# Substitutions in a minibinder for guanylate kinase

The target is guanylate kinase from Bacteroidota.

Target sequence: MNKVIIFSAPSGSGKTTLVKHSLENFPHLEFSISATTRAPREGEAHGKDYYFLTPDEFRKKISEDAFVEHEEVYADKFYGTLKSEIERIWKNGKTVIFDVDVVGGVNLKKIFGDQAISIFIAPPSIEELEKRLIKRNTDSLETIKTRVNKAQEELGYQHLFDQVLINDDLETAKKEIENIISNFTEK

Starting binder: QLAEEYFEEIRSSLRGLSREEAYEAVRRYLRIIERELVRDGFSEEEADEFAREMYRELREYLQ

Predicted structure:
Amino acid sequence: MNKVIIFSAPSGSGKTTLVKHSLENFPHLEFSISATTRAPREGEAHGKDYYFLTPDEFRKKISEDAFVEHEEVYADKFYGTLKSEIERIWKNGKTVIFDVDVVGGVNLKKIFGDQAISIFIAPPSIEELEKRLIKRNTDSLETIKTRVNKAQEELGYQHLFDQVLINDDLETAKKEIENIISNFTEK
Amino acid sequence: QLAEEYFEEIRSSLRGLSREEAYEAVRRYLRIIERELVRDGFSEEEADEFAREMYRELREYLQ
Repeated sequence: MNKVIIFSAPSGSGKTTLVKHSLENFPHLEFSISATTRAPREGEAHGKDYYFLTPDEFRKKISEDAFVEHEEVYADKFYGTLKSEIERIWKNGKTVIFDVDVVGGVNLKKIFGDQAISIFIAPPSIEELEKRLIKRNTDSLETIKTRVNKAQEELGYQHLFDQVLINDDLETAKKEIENIISNFTEK
Repeated sequence: QLAEEYFEEIRSSLRGLSREEAYEAVRRYLRIIERELVRDGFSEEEADEFAREMYRELREYLQ
């Protein structure tokens, strides 16, 4: 069955390690390559890092209904996921991975329905997240408060995800994510 | 500054990677967070600067 796994987490919750662990343990998972209208940075390549399109090309593909999802973040700056990219991954017998922000995760789950599992990776508490940010000692107290407030808002979305995984003890979280993925991708 | 915090989120995941693999990991991480940063008000120039700072952090890590 053609399947999708969606990872989302509040800023600063440490999901990157868990996503990397998942890719290492499940070789049939593959990231979707996004489309964008921004110029490539040094070292980036079309079809590897992004599908780099002009705004006109992007708009043409919108009119052709070629995107699973797309967003104009501001004038002429688009991001999106091509339907052809999803088809490419599925044709190769693989499961598509999205690693996206919380709102993007909710929207993708609505689009894919039962083909997707959405996984919210949460810190053990907002207080623990704040302690981690303060420990860095690289931001002003006001910047830290802003990030904490954003994370608090994002935590309010966790009930919209299929699974909530608390990232407290990393080894425990790794085993939990393995079980979730194995159960979802096994027939 | 901000890049230092974001780099700390991935530092442990870089352990044991070759230089080439580590650069790819940072590049992937940047793709994951970029859309959110831009949505939250980063200009294209600010996002590019953040990316350069992340690679600076990586180069220091690899020394």

All structures and binding effects described here are inferred by computation, not observed in experiments.

## E4D

Problem: Is the E4D candidate a weaker or stronger partner for the target than the starting binder?

Solution: Apparently neither, by prediction. Binder Glu4, in helix 1, only grazes target Thr138. The shorter aspartate keeps the charge and rests against that threonine, while binder Leu17 loses contact with target Lys20. The starting binder remains the template, the best design so far, from which each candidate is made.

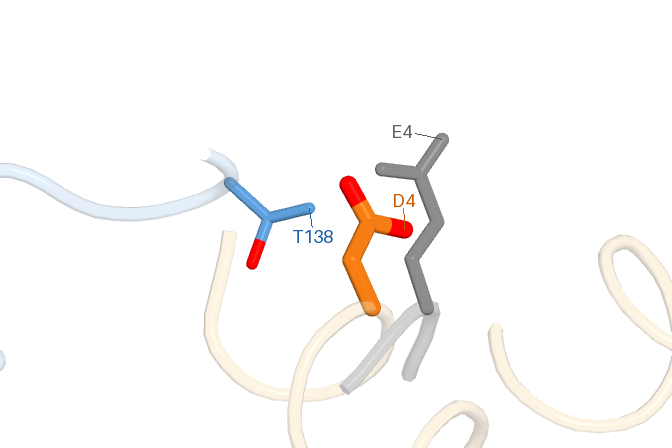
E4D beside target Thr138, with the old side chain gray, the new one orange and the target blue. These views use one predicted model apiece and draw its polar contacts as dashes; some don't hold up in repeat predictions, and the text doesn't count them.

## E44R

Problem: Could E44R strengthen binding?

Solution: No, predicted binding falls sharply. Binder Glu44, in helix 3, forms a salt bridge with target Lys77 and a backbone hydrogen bond with target Tyr74. With arginine, the binder sits differently, bringing the new positive charge near target Lys15. Losing the attraction to Lys77 plausibly unsettles the original arrangement.

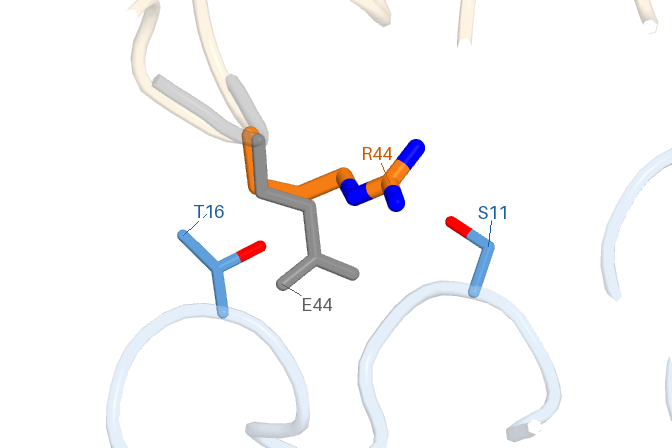
E44R with target Ser11 and Thr16, the old binder overlaid on the new pose.

## E8A and D48R

Problem: What is the binding outcome of E8A with D48R?

Solution: A predicted reduction. In helix 1, binder Glu8 leans on target Arg136, whereas alanine finds no lasting partner. In helix 3, binder Asp48 pairs with target Arg41. Its replacement, in a different pose, pairs with target Asp139 but approaches the like charges of target Arg136 and Arg147. Either substitution could be responsible.

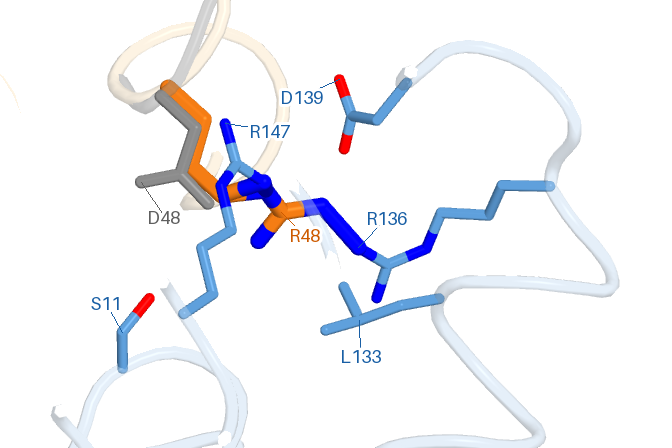
D48R with target Arg136, Asp139 and Arg147, the old binder overlaid on the new pose.

## E5Y and E36D

Problem: In brief, what is the expected effect of E5Y with E36D?

Solution: They are expected to enhance binding. Binder Glu5, in helix 1, pairs with target Arg147 but lies near the negative target Asp139. Tyrosine instead lies against target Arg136, a neighbor that often suits aromatic rings. Binder Glu36, in helix 2, pairs with target Lys150 near Glu154, while aspartate pairs with target Lys15 near Asp99.

The binder also shifts: its Leu2 meets target Thr138 and its Glu9 hydrogen-bonds to target Thr17, though some packing elsewhere is lost. Neither substitution can be credited alone, and both enter the template.

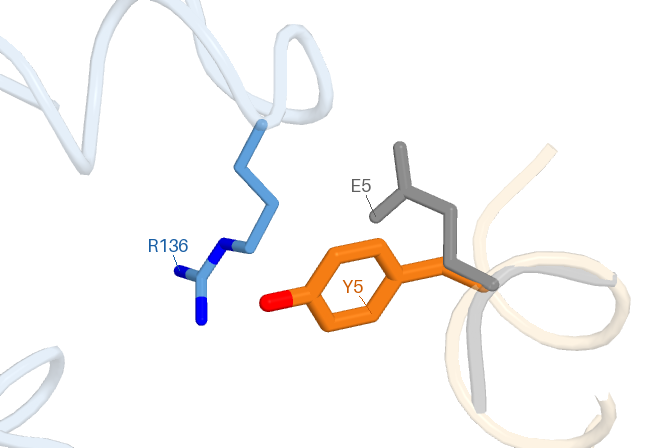
E5Y with target Arg136, the old binder overlaid on the new pose.

## R31K and D40L

Problem: Do R31K and D40L leave the target bound more firmly than the template does?

Solution: No, far less firmly, as modelled. In the template's helix 2, Arg31 lies against target Tyr50 and pairs with target Asp49, while Asp40 hydrogen-bonds to target Ser11 and pairs with target Arg147. Lysine lacks arginine's broad, flat tip, and leucine cannot form a salt bridge. Either might matter, but the candidate cannot be placed reliably, so its contacts are unknown.

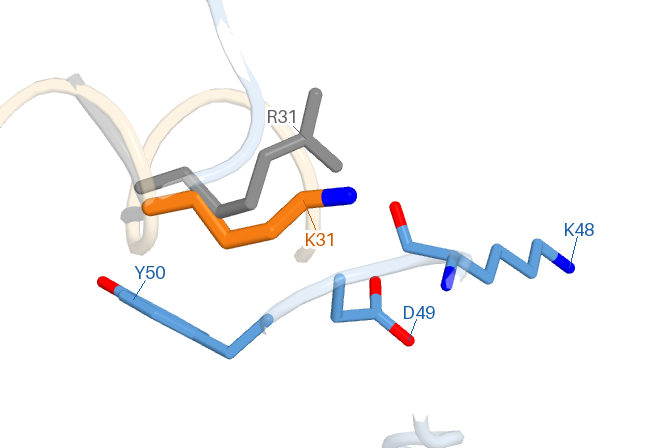
R31K with target Lys48, Asp49 and Tyr50, the candidate overlaid on the earlier pose.

## E34D

Problem: Is the E34D candidate a weaker or stronger partner?

Solution: Weaker, the prediction suggests. Binder Glu34, in helix 2, forms salt bridges with target Arg38 and Arg41 and hydrogen bonds with target Tyr50 and Tyr79. Aspartate keeps these links but no longer nestles against Arg38 and Tyr79. Glutamate's extra carbon probably gives a closer fit.

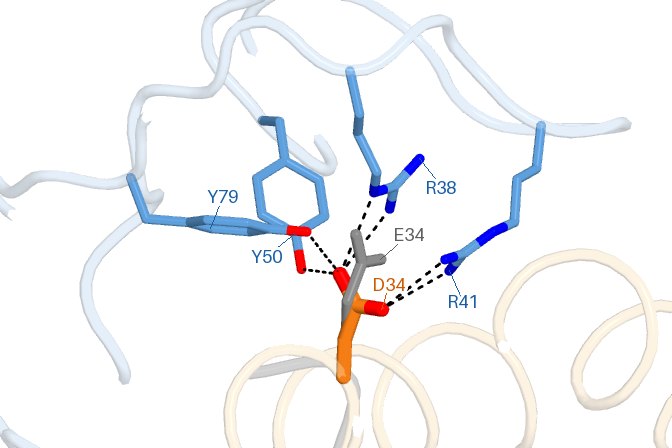
E34D among target Arg38, Arg41, Tyr50 and Tyr79.

## E60R

Problem: Could E60R boost binding?

Solution: No, it is predicted to reduce binding greatly. Neither residue at binder position 60, in helix 3, holds a steady target contact, yet the pose changes. Direct contacts do not explain this, although the altered overall charge might contribute.

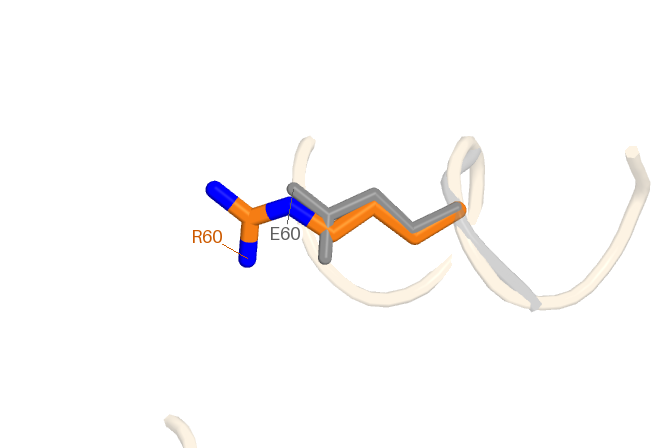
E60R, the old binder overlaid on the new pose, with no target residue near enough to draw.

## E9H and R35S

Problem: What happens to binding with E9H and R35S?

Solution: A large computed reduction. In the template, binder Glu9 hydrogen-bonds to target Thr17, and binder Arg35, in helix 2, forms salt bridges with target Glu69 and Glu71. Serine has neither the reach nor the charge to do likewise. No dependable pose emerges, and this candidate cannot separate the two substitutions.

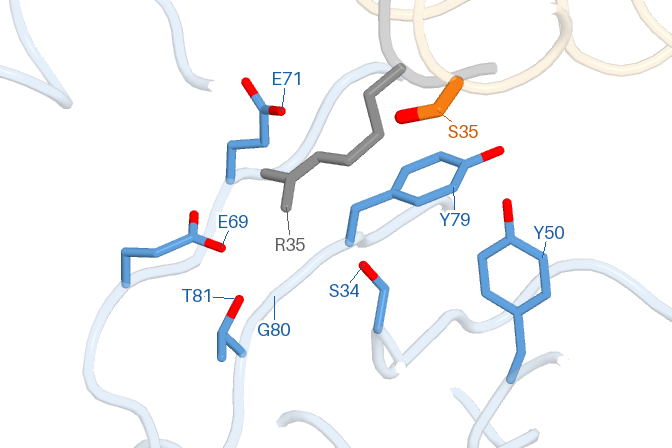
R35S with target Glu69, Glu71 and Tyr79, the candidate overlaid on the earlier pose.

## R35S

Problem: Briefly, what should be expected of R35S alone?

Solution: It is expected to diminish binding greatly. Binder Arg35's salt bridges and its packing against target Glu71 and Tyr79 disappear, and serine merely brushes target Lys15 and Asp99. Binder Arg39 also loses its bridge to Glu71. R35S is thus damaging without E9H, probably because it leaves this acidic patch unpartnered.

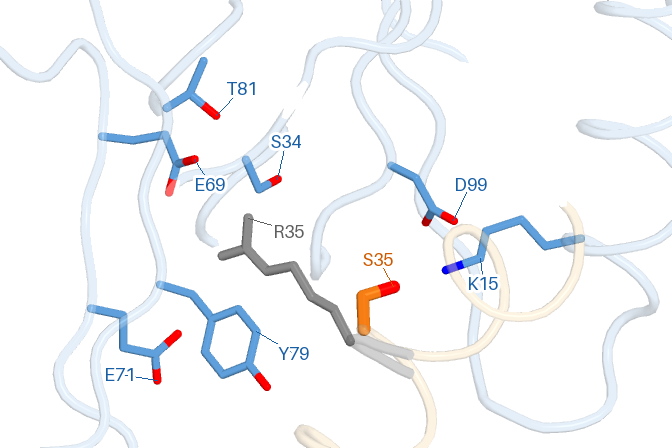
R35S with target Lys15, Glu69, Glu71, Tyr79 and Asp99.

## A47M

Problem: Does A47M hold the target more firmly than the template does?

Solution: Yes, more firmly, by prediction. Binder Ala47, in helix 3, only skims target Arg41, and the longer, flexible methionine does the same. Binder Glu44 loses its packing against target Arg38. These contacts do not explain the gain. A47M joins E5Y and E36D in the template.

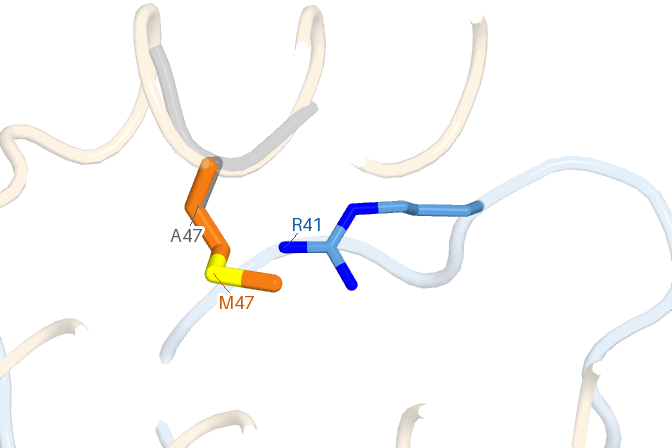
A47M beside target Arg41.

## Y55R

Problem: Does Y55R make a weaker or stronger partner?

Solution: Much weaker, as modelled. Neither tyrosine nor arginine at binder position 55, in helix 3, steadily touches the target, but the binder settles differently. The contacts offer no explanation; the ring may support the binder's own fold, or the added charge may favor another pose.

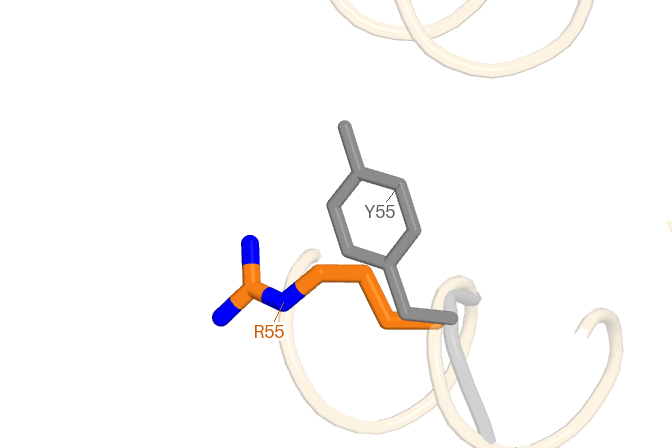
Y55R, the old binder overlaid on the new pose, with no target residue within drawing range.

## E34D in the Met47 template

Problem: Could E34D boost binding with Met47 present?

Solution: No, predicted binding drops steeply. Binder Asp34 again keeps the salt bridges and hydrogen bonds but gives up packing against target Arg38 and Tyr79. It now rests on target Tyr50, while binder Ala51 leaves target Arg41. Both E34D candidates suggest that length matters here even when charge is preserved.

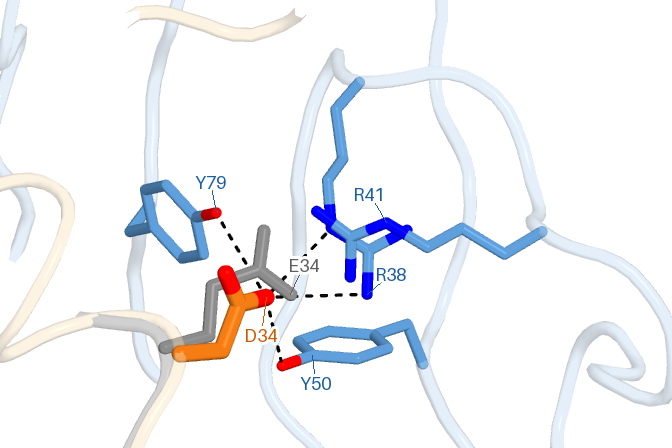
E34D with target Arg38, Arg41, Tyr50 and Tyr79.

## S12E

Problem: What is the binding outcome of S12E?

Solution: No meaningful predicted shift. Binder position 12, in helix 1, has no lasting target contact as serine or glutamate, so the added charge presumably has little to act on. The template keeps serine.

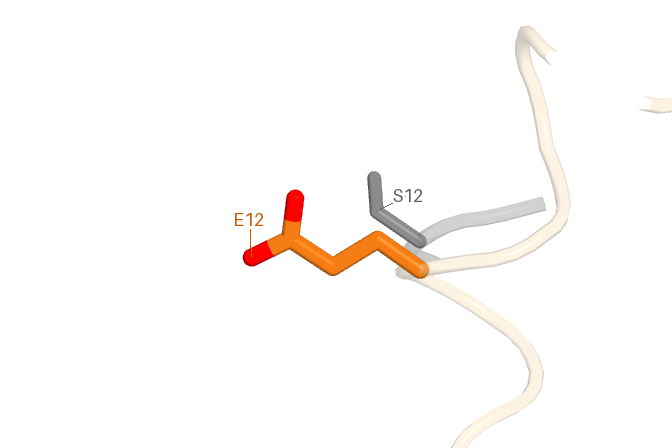
S12E, with no target residue close enough to show.

## R35F

Problem: In short, what is the expected effect of R35F?

Solution: It is expected to diminish binding severely. Binder Phe35 fits against target Glu71, Val73 and Tyr79 but cannot reproduce arginine's salt bridges with target Glu69 and Glu71. A new bridge from binder Arg39 to target Asp101 does not compensate. Together with R35S, this suggests that the site needs positive charge, and bulk alone is insufficient.

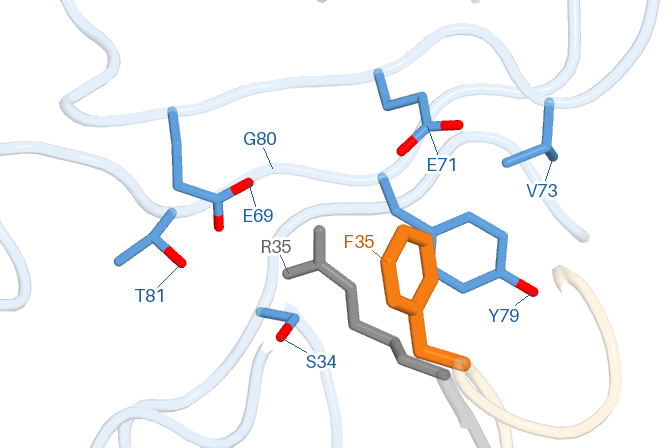
R35F among target Glu69, Glu71, Val73 and Tyr79.

## E24Q and V38A

Problem: Is the target bound more firmly with E24Q and V38A?

Solution: No, far less firmly, by computation. In helix 2, binder Glu24 pairs with target Lys48, whereas neutral glutamine has no steady partner. Binder Val38 sits against target Val73 and Tyr79, whereas alanine, in a changed pose, scarcely reaches target Asp99. The lost charge pair, the lost nonpolar packing or both may be responsible.

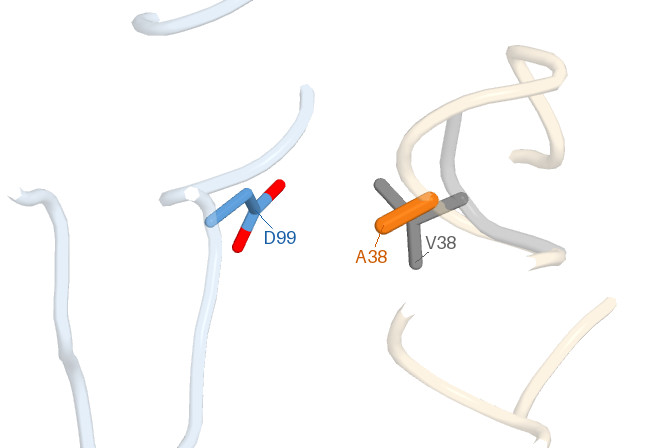
V38A with target Asp99, the old binder overlaid on the new pose.

## R56E

Problem: Is the R56E candidate a weaker or stronger partner?

Solution: Apparently neither, as predicted. Binder position 56, in helix 3, makes no sustained target contact with either charge. Binder Val38 gains packing with target Tyr74, and binder Asp40 a backbone hydrogen bond with target Arg147, without evident benefit. The template is unchanged.

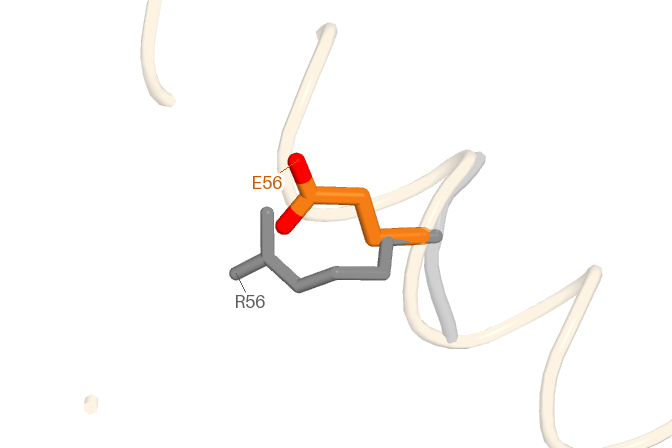
R56E, with no target residue near enough to appear.

## What the predictions favor

The best design carries E5Y, E36D and A47M. It is predicted to bind far better than the starting binder, and its interface is modelled with confidence.

Final binder: QLAEYYFEEIRSSLRGLSREEAYEAVRRYLRIIERDLVRDGFSEEEMDEFAREMYRELREYLQ

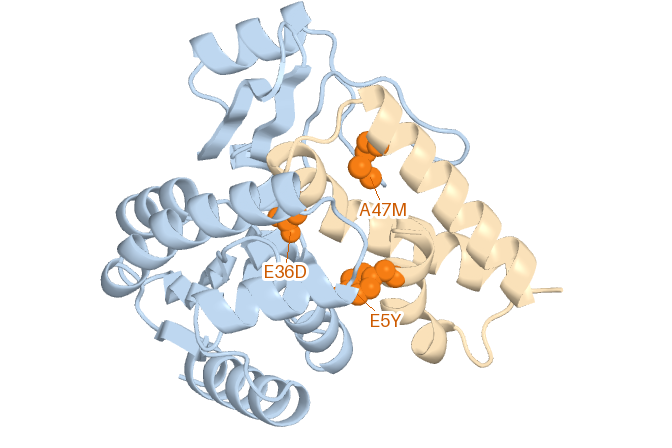
The final complex, with the target pale blue, the binder pale orange and the substituted side chains as orange spheres.

The predictions favor an interface built on binder helix 2. The clearest preferences are glutamate at 34, long enough to fit against target Arg38 and Tyr79 while pairing with target Arg41, and arginine at 35, facing target Glu69 and Glu71. In helix 3, they favor an acidic residue at 44, opposite target Lys77, and methionine over alanine at 47.

Other preferences rest on paired substitutions and are less certain. Binder Tyr5 and Asp36 are favored together, against target Arg136 and Lys15. Acidic binder residues at 24, 40 and 48 complement target Lys48, Arg147 and Arg41, respectively. Binder Arg31 lies against target Asp49 and Tyr50, and binder Val38 supplies nonpolar contact with target Val73 and Tyr79.

The predictions disfavor shortening binder Glu34, removing the charge of Arg35, or placing arginine at binder positions 44, 55 or 60, even though the last two make no steady contact with the target.